# Mutating a nanobody against a PqqD family protein

A phenylalanine on a β-strand, close to the hydrophobic side chains of neighboring helices, marks the site studied here. The target is a PqqD family protein from the Bacillus cereus group, possibly a single domain of it, and the binder is a 120-residue nanobody. Nothing here is measured: the structures are predictions, and every judgment of binding is inferred from them.

Target sequence: MIILYRINENVISTEVDGNTVLLDTKKSLYFSLDSLGKEIWTYLIEGKDIEQIRDQIYQSYEVDFDTVSKDVQSFCQALDSNGLIIREK

Starting nanobody: QVKLQQSGGGLVQPGGSLRLSCAASESLLNFDIMGWYRQAPGNQRELVATITRGGTTNYADSVKGRFTISRDNAKNTVYLQMNNLEPGDTAVYYCNLVRILSDHLALHYWGQGTQVTVSS

Modelled complex:
């Protein structure tokens, strides 16, 4: 089963001191991402599904596959729960 | 939703003391990190002090030994005690409450800022 998200249209991203900051313009909420969060966010903008994102991160960081899978899943669930992304399927 | 109301600050002579307060509209136990940042004219906002929910503190080198972060969970208030103030401490001070949503995503709430001026 493919899990695909799209970015919520109410969310603006910007760079502050090399970090990505997300603003939910409807709720006036301010979110920060670390460098890995920024990378995952970029893949979401590119339209990659969860498995594609996990695989891309796994190749890049030489970290345990189960850890990457949990990290990507947990991060996307947090974005979804806070209305920053919307599940397509 | 979450509102942060700052108070304290003002004009003080070198060597003086001030205590900043930041009152939250909900329980401090809902946050993972509480802190103070400052921004002088023409500079980027810099970290001054943090305290975790568990009580672990961290300070910028420039304020160690002079500033103390604390909190009163019953009053939902975070404090910054500033002793032995120097002209270099002149800045707008911002309180910051952080809710960690995942390992890589955090939600920030900021107070309105309060001016601290240390006159030479």
């Amino acid at each position: 089963m493919i899990i695909l998200y799209r970015i919520n249209e109410n969310v603006i991203s910007t760079e502050v001191d090399g970090n990505t900051v997300l603003l939910d313009t409807k709720k006036s909420l301010y979110f920060s991402l670390d460098s890995l969060g920024k990378e995952i966010w970029t893949y979401l903008i590119e339209g990659k599904d969860i498995e594609q994102i996990r695989d891309q991160i796994y190749q890049s960081y030489e970290v345990d596959f189960d850890t990457v899978s949990k990290d990507v899943q947990s991060f996307c669930q947090a974005l979804d729960s806070n209305g920053l992304i919307i599940r397509e399927k | 939703q979450v509102k942060l109301q700052q108070s304290g600050g003002g004009l003080v002579q070198p060597g003086g003391s001030l205590r900043l307060s930041c009152a939250a509209s909900e329980s401090l136990l809902n946050f993972d990190i509480m802190g103070w940042y400052r921004q002088a004219p023409g500079n980027q906002r810099e970290l001054v002090a943090t305290i975790t929910r568990g009580g672990t503190t961290n300070y910028a080198d420039s304020v160690k030994g002079r500033f103390t972060i604390s909190r009163d969970n019953a009053k939902n208030t975070v404090y910054l005690q500033m002793n032995n103030l120097e002209p270099g401490d002149t800045a707008v001070y911002y309180c910051n409450l952080v809710r960690i949503l995942s390992d890589h995503l955090a939600l920030h709430y900021w107070g309105q800022g309060t001016q601290v001026t240390v006159s030479s």

Numbering runs sequentially along each chain and follows no antibody scheme. In the starting model, the binder's third complementarity-determining loop (CDR3) lies along target Y30, F31 and S32, pairing with that strand through backbone hydrogen bonds. Binder H104 and L105 reach the helical region around target F75, while framework Q44 hydrogen-bonds to target D17. Each trial mutates the parent sequence, meaning the best design so far, and is compared with it.

## 1. L107->Y

With L107->Y in CDR3, the nanobody is expected to be a much weaker binder. The parent's leucine rests against target L29 and F31, whereas the tyrosine variant has no reliably modelled pose. A larger, rigid ring with a polar tip may fit poorly against these nonpolar side chains.

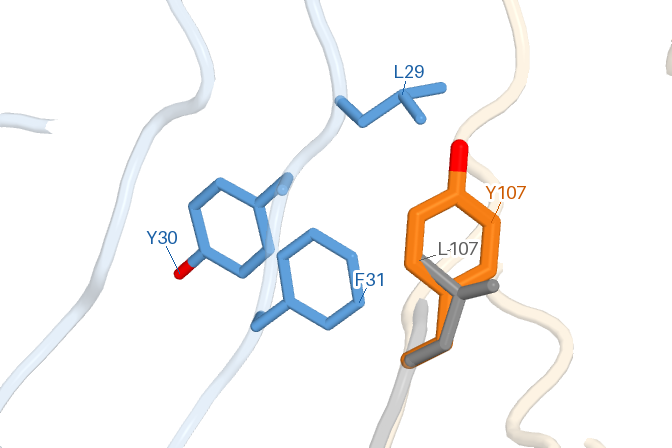
L107->Y beside target L29, Y30 and F31, with the old side chain in gray, the new one in orange and target residues in blue. These views use one predicted model apiece and draw its polar contacts as dashes; only those that persist from model to model count as bonds in the text.

## 2. N30->S

The CDR1 mutation N30->S outperforms the parent sequence in silico. Neither asparagine nor serine keeps a steady contact with the target, so the interface does not explain the gain, although an indirect effect on the binder's loops is possible. S30 is carried forward.

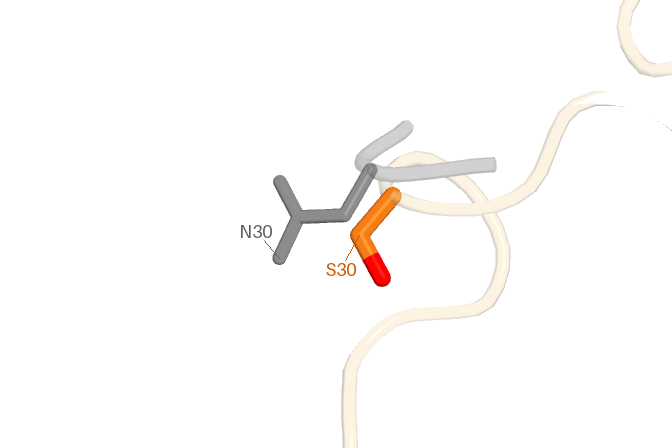
N30->S, with no target residue near enough to be drawn.

## 3. L107->F

L107->F is predicted to destabilize the complex severely. Leucine's packing against target L29 and F31 gives way to a model in which the binder cannot be placed with confidence. Phenylalanine lacks tyrosine's hydroxyl and still fares badly, which points to the ring's size or shape as the difficulty.

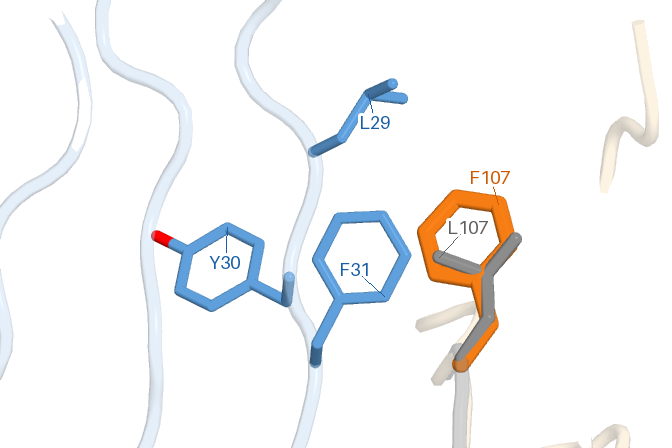
L107->F with target L29, Y30 and F31.

## 4. L105->Y

The CDR3 variant L105->Y underperforms by a wide margin in silico. The leucine sits in a hydrophobic pocket formed by target F31, F75, A78, L79 and L84, bridging strand and helix. No dependable pose emerges for tyrosine, which is probably too long for this space and would bring a hydroxyl into nonpolar surroundings.

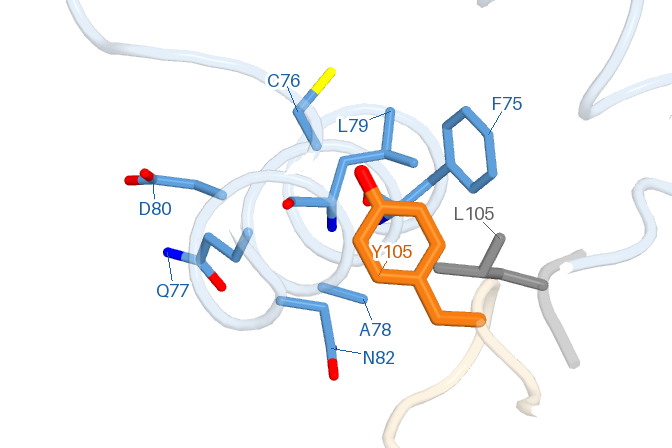
L105->Y laid onto the parent's pose, with target F75 through D80 and N82.

## 5. S102->L

A much weaker binder is expected from S102->L, also in CDR3. Serine only grazes target S74, F75 and A78, and with leucine the binding mode becomes uncertain. The light contact may mean that the loop passes close to the helix, leaving little room for a larger side chain.

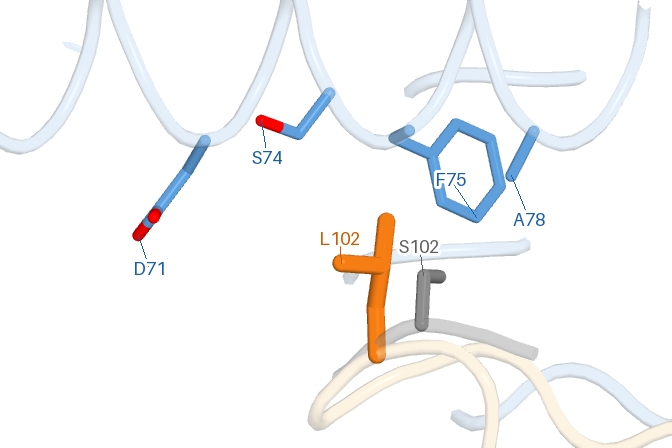
S102->L near target D71, S74, F75 and A78.

## 6. A106->S

A106->S is predicted to stabilize the complex. This CDR3 position forms a backbone hydrogen bond with target S32 both before and after the mutation. The added hydroxyl finds no steady partner on the target, leaving the improvement unexplained by contacts. The parent sequence now holds S30 and S106.

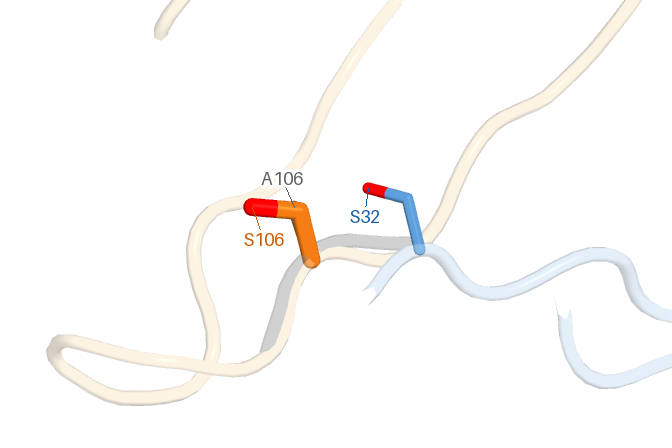
A106->S opposite target S32.

## 7. S106->F

Mutating the same position again, S106->F, yields what is expected to be a stronger binder. The backbone bond to target S32 remains its only steady contact. Phenylalanine generally favors an extended backbone more than serine or alanine does, so it may help CDR3 pair with the target strand, though the contacts cannot confirm this. F106 joins S30 in the parent sequence.

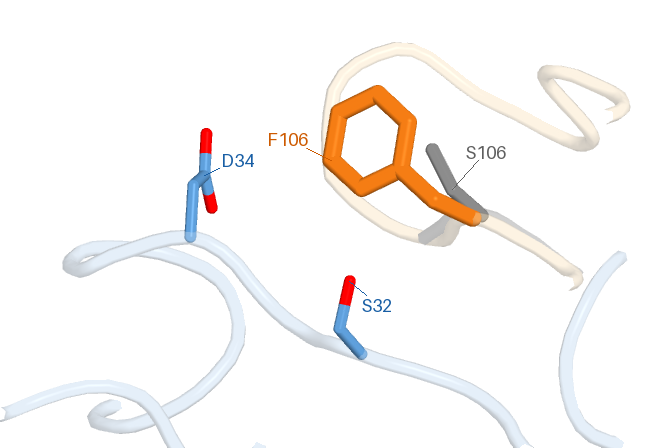
S106->F with target S32 and D34.

## 8. H108->D

In silico, the CDR3 mutation H108->D greatly underperforms. Histidine pairs with the backbone of target Y30, packs against that residue and hydrogen-bonds to target S32. The aspartate variant settles into no trustworthy pose. A short, charged side chain is probably a poor substitute for a ring that offers both a flat surface and polar atoms.

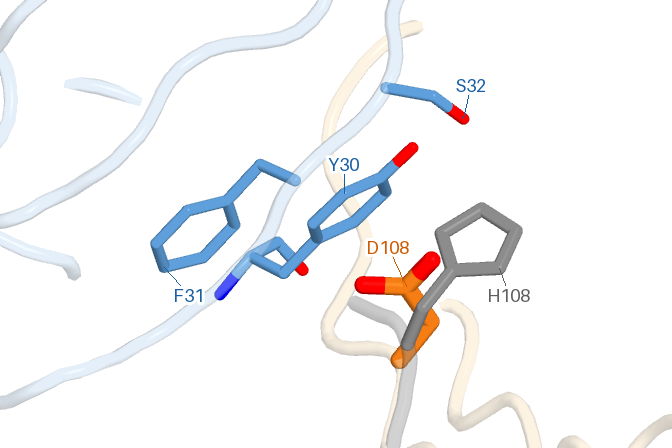
H108->D superimposed on the parent's pose, beside target Y30, F31 and S32.

## 9. H108->S

H108->S is predicted to be strongly destabilizing. The backbone bond to target Y30 survives, but the packing on Y30 and the hydrogen bond to target S32 disappear, as does the packing of binder Q44 on target D17. Serine can form hydrogen bonds, yet it appears too short to take over histidine's role.

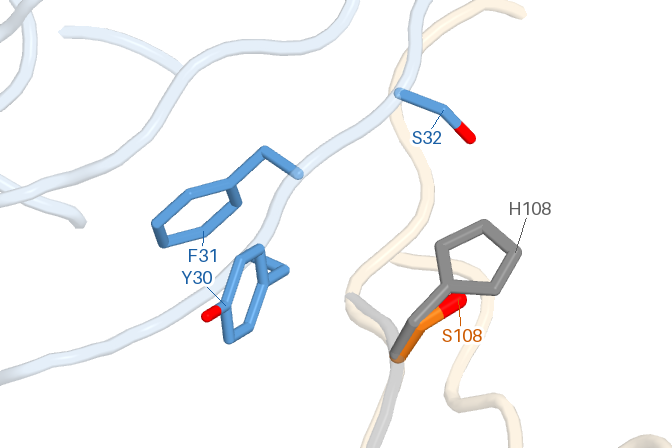
H108->S facing target Y30, F31 and S32.

## 10. L101->E

The CDR3 mutation L101->E is expected to make a far weaker binder. Leucine lies against target F31, while glutamate holds no steady contact. The pose shifts, and binder H104 loses the hydrogen bond and packing it has with target D71 in the parent. A carboxylate is poorly suited to covering a nonpolar ring, and losing that cover may unsettle the rest of the loop.

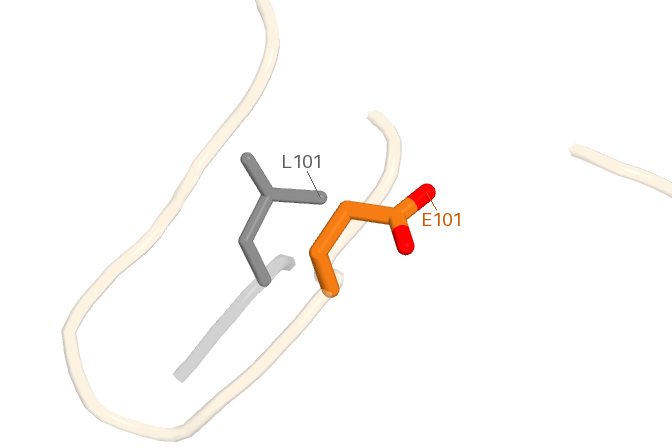
L101->E with the parent laid onto the new pose, where no target residue is close enough to appear.

## 11. H108->V

H108->V substantially underperforms the parent sequence in silico. Like serine, valine keeps the backbone bond to target Y30 but gives up the packing there and the bond to target S32. Binder F106 now packs against target S32, and binder Y109 against target L29, without making up the loss. Valine suits β-strands, so strand preference alone seems insufficient here.

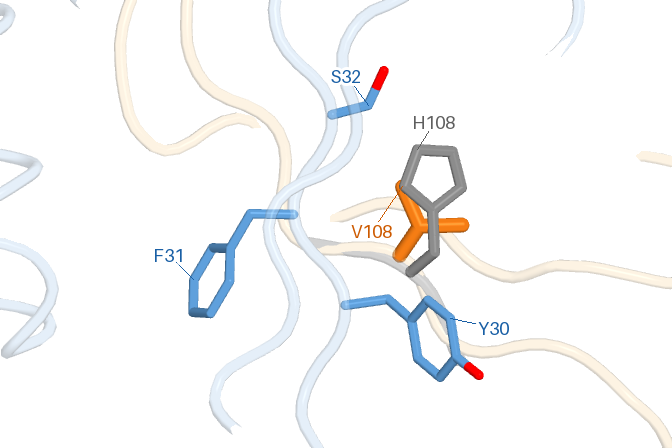
H108->V alongside target Y30, F31 and S32.

## 12. S102->W

A large destabilization is predicted for S102->W. Where serine brushes target F75 and A78, tryptophan packs against target S74 and F75. Elsewhere, binder Q44 stops packing on target D17, and binder H104 loses its hydrogen bond to target D71. Binder D103 also moves away from D71, but relief of that like-charge pairing does not rescue the design. The bulky ring probably gains its contacts by displacing its neighbors.

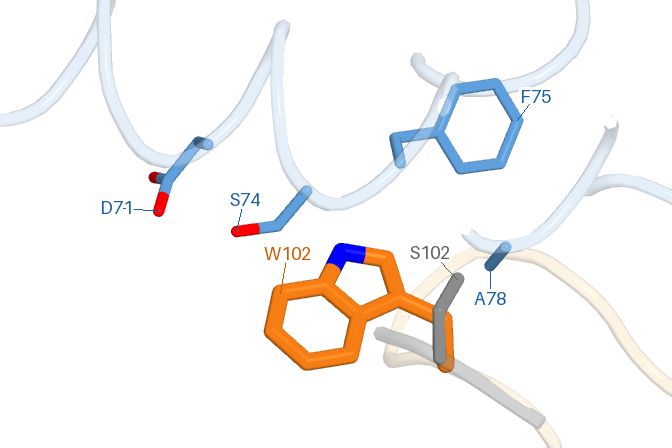
S102->W with target D71, S74, F75 and A78.

## 13. Y109->L

With Y109->L at the end of CDR3, the design is expected to be a much weaker binder. Tyrosine only skims target L29, and leucine makes no steady contact. Binder Q44 also loses its packing on target D17, and binder H104 its packing and hydrogen bond with target D71. These distant losses suggest that the tyrosine helps position the loop.

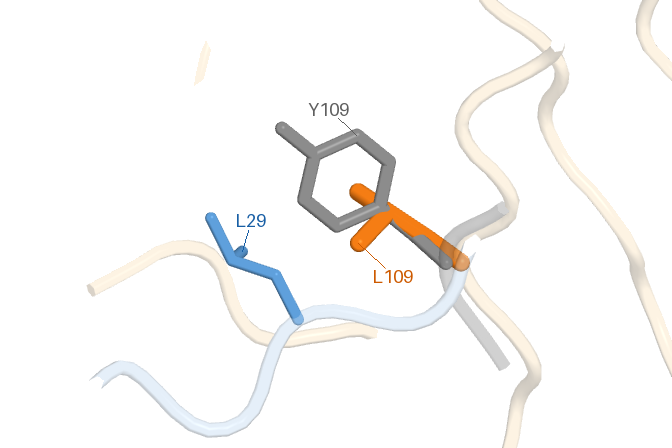
Y109->L near target L29.

## 14. L105->M

L105->M underperforms in silico, though less severely than the tyrosine substitution. Methionine keeps leucine's contacts with target F31, F75, A78 and L79, and touches target L33 in place of L84. The pocket thus accommodates another hydrophobic side chain of similar volume, but the flexible, unbranched one may fill it less snugly.

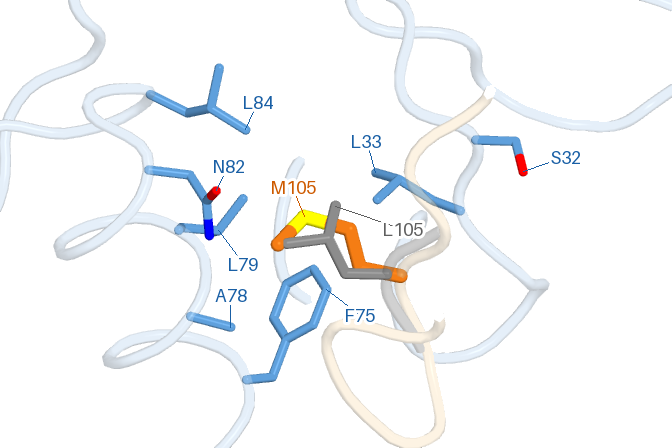
L105->M among target S32, L33, F75, A78, L79, N82 and L84.

## 15. L107->P

The prediction for L107->P is a heavily destabilized complex. Leucine's contacts with target L29 and F31 are replaced by an unresolved binding mode. Proline has less reach and restricts the backbone, which probably disrupts the strand pairing of binder residues 106 and 108 on either side.

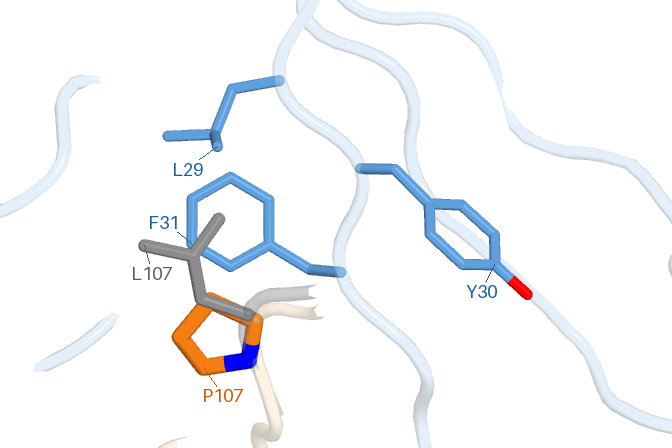
L107->P beside target L29, Y30 and F31.

## 16. S102->K

S102->K is expected to give a far weaker binder. Serine's faint contacts are with target F75 and A78, and the lysine variant cannot be reliably positioned. Target D71 is nearby, but any attraction to it is evidently not enough. Aliphatic, aromatic and charged replacements all fare badly, and their greater size is the likeliest shared cause.

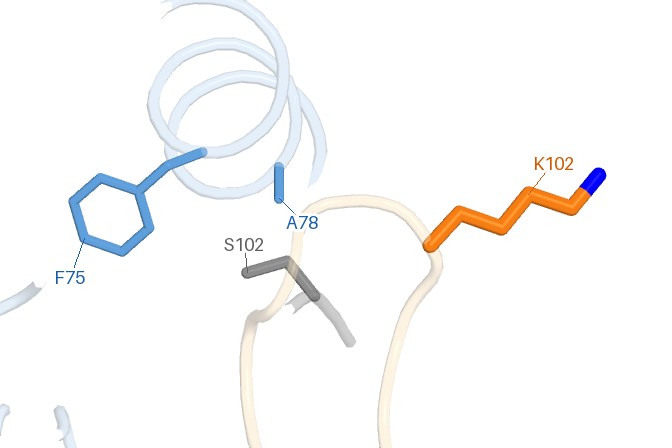
S102->K placed on the parent's pose, next to target F75 and A78.

## 17. L107->F

Tried again, now with F106 in the parent sequence, L107->F once more underperforms sharply in silico. This time a pose is obtained: the ring keeps target F31, leaves L29 and reaches L33 and L79, while binder Q44 loses its packing on target D17. Since L79 lines the pocket used by binder L105, the loop appears to sit differently rather than fit the ring into leucine's place.

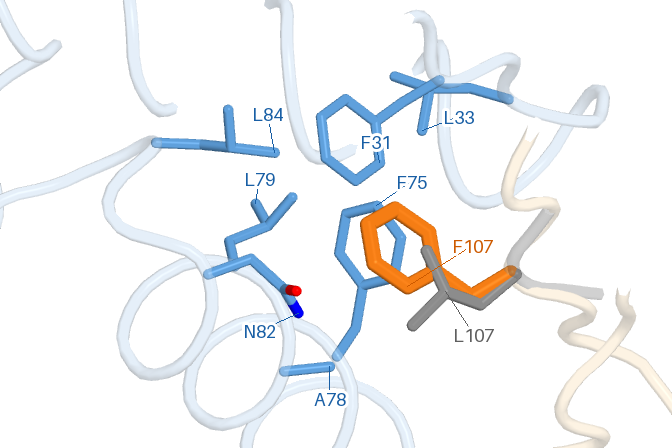
L107->F with the parent laid onto the new pose, showing target F31, L33, F75, A78, L79, N82 and L84.

## 18. H108->Y

H108->Y is predicted to destabilize the complex greatly. Tyrosine preserves the backbone bond to target Y30 and packs against target S32, as binder F106 now does too. However, histidine's packing on Y30 and hydrogen bond to S32 are both lost. An aromatic ring alone seems inadequate, and histidine's smaller size and the placement of its nitrogens probably matter.

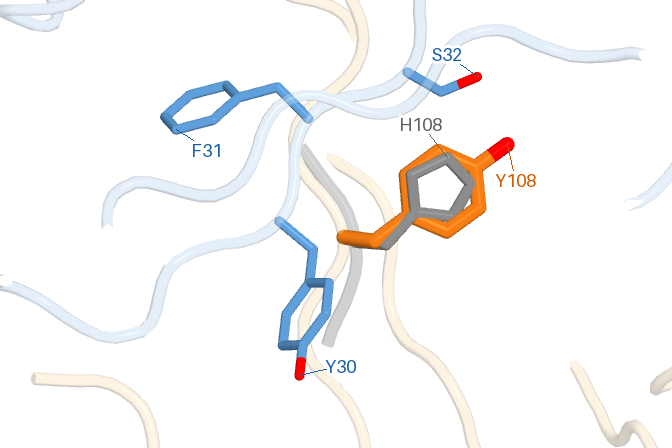
H108->Y with target Y30, F31 and S32.

## 19. L105->D

A much weaker binder is expected with L105->D. Leucine's packing among target F31, F75, A78, L79 and L84 gives way to no credible pose. Aspartate resembles leucine in its branching, but burying its charge in this pocket would mean shedding water with little in return.

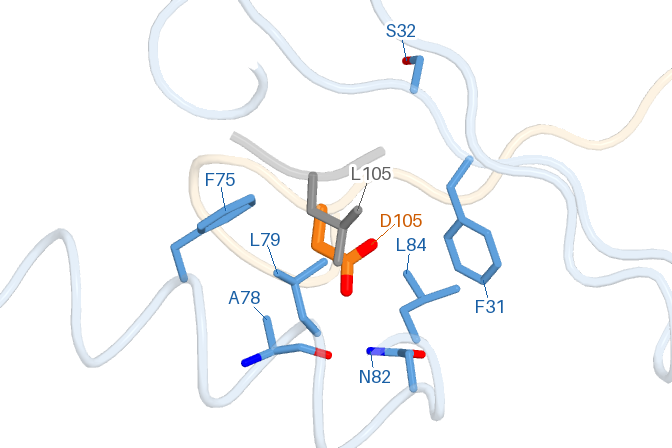
L105->D overlaid on the parent's pose, among target F31, S32, F75, A78, L79, N82 and L84.

## The resulting design and what the target favors

The best design carries N30->S/A106->F, with the second mutation reached by way of serine. It has a confidently modelled interface and is expected to be a much stronger binder than the starting nanobody.

Final nanobody: QVKLQQSGGGLVQPGGSLRLSCAASESLLSFDIMGWYRQAPGNQRELVATITRGGTTNYADSVKGRFTISRDNAKNTVYLQMNNLEPGDTAVYYCNLVRILSDHLFLHYWGQGTQVTVSS

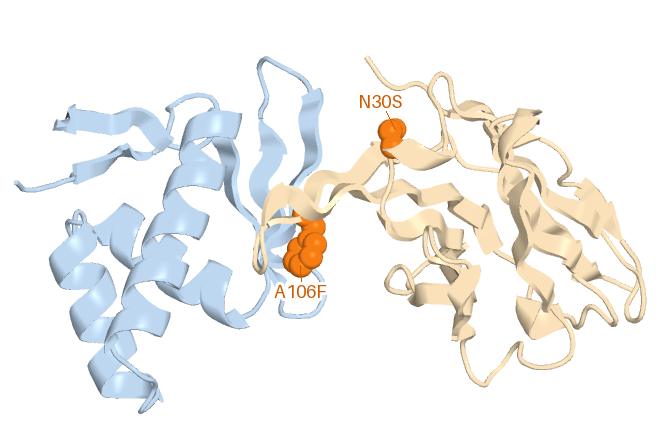
The whole final complex, with the target in pale blue, the binder in pale orange and the side chains that differ from the start as orange spheres.

The predictions favor an extended CDR3 whose residues 106 and 108 pair with the backbone of target S32 and Y30. Three binder leucines supply the hydrophobic core of the interface: L105 in the pocket of target F31, F75, A78, L79 and L84, L107 against target L29 and F31, and L101 on F31. Histidine is preferred at binder position 108, where it alone among the residues tried both packs on target Y30 and hydrogen-bonds to target S32.

Around this core, binder H104 hydrogen-bonds to target D34 and D71 and packs against target L36 and F75, while framework Q44 and W110 meet target D17 and Y30, respectively. These binder positions are never mutated, so their preferences remain unknown, as does the cost of binder D103 lying near the like-charged target D71.

The models also favor a small residue at binder position 102 and tyrosine at 109, although both touch the target only lightly. Serine at 30 and phenylalanine at 106 are preferred without forming steady side-chain contacts with it. What the predictions disfavor is acidic residues at 101, 105 or 108, aromatic rings at 105 or 107, proline within the paired strand, and added bulk where the loop passes the helix bearing target F75.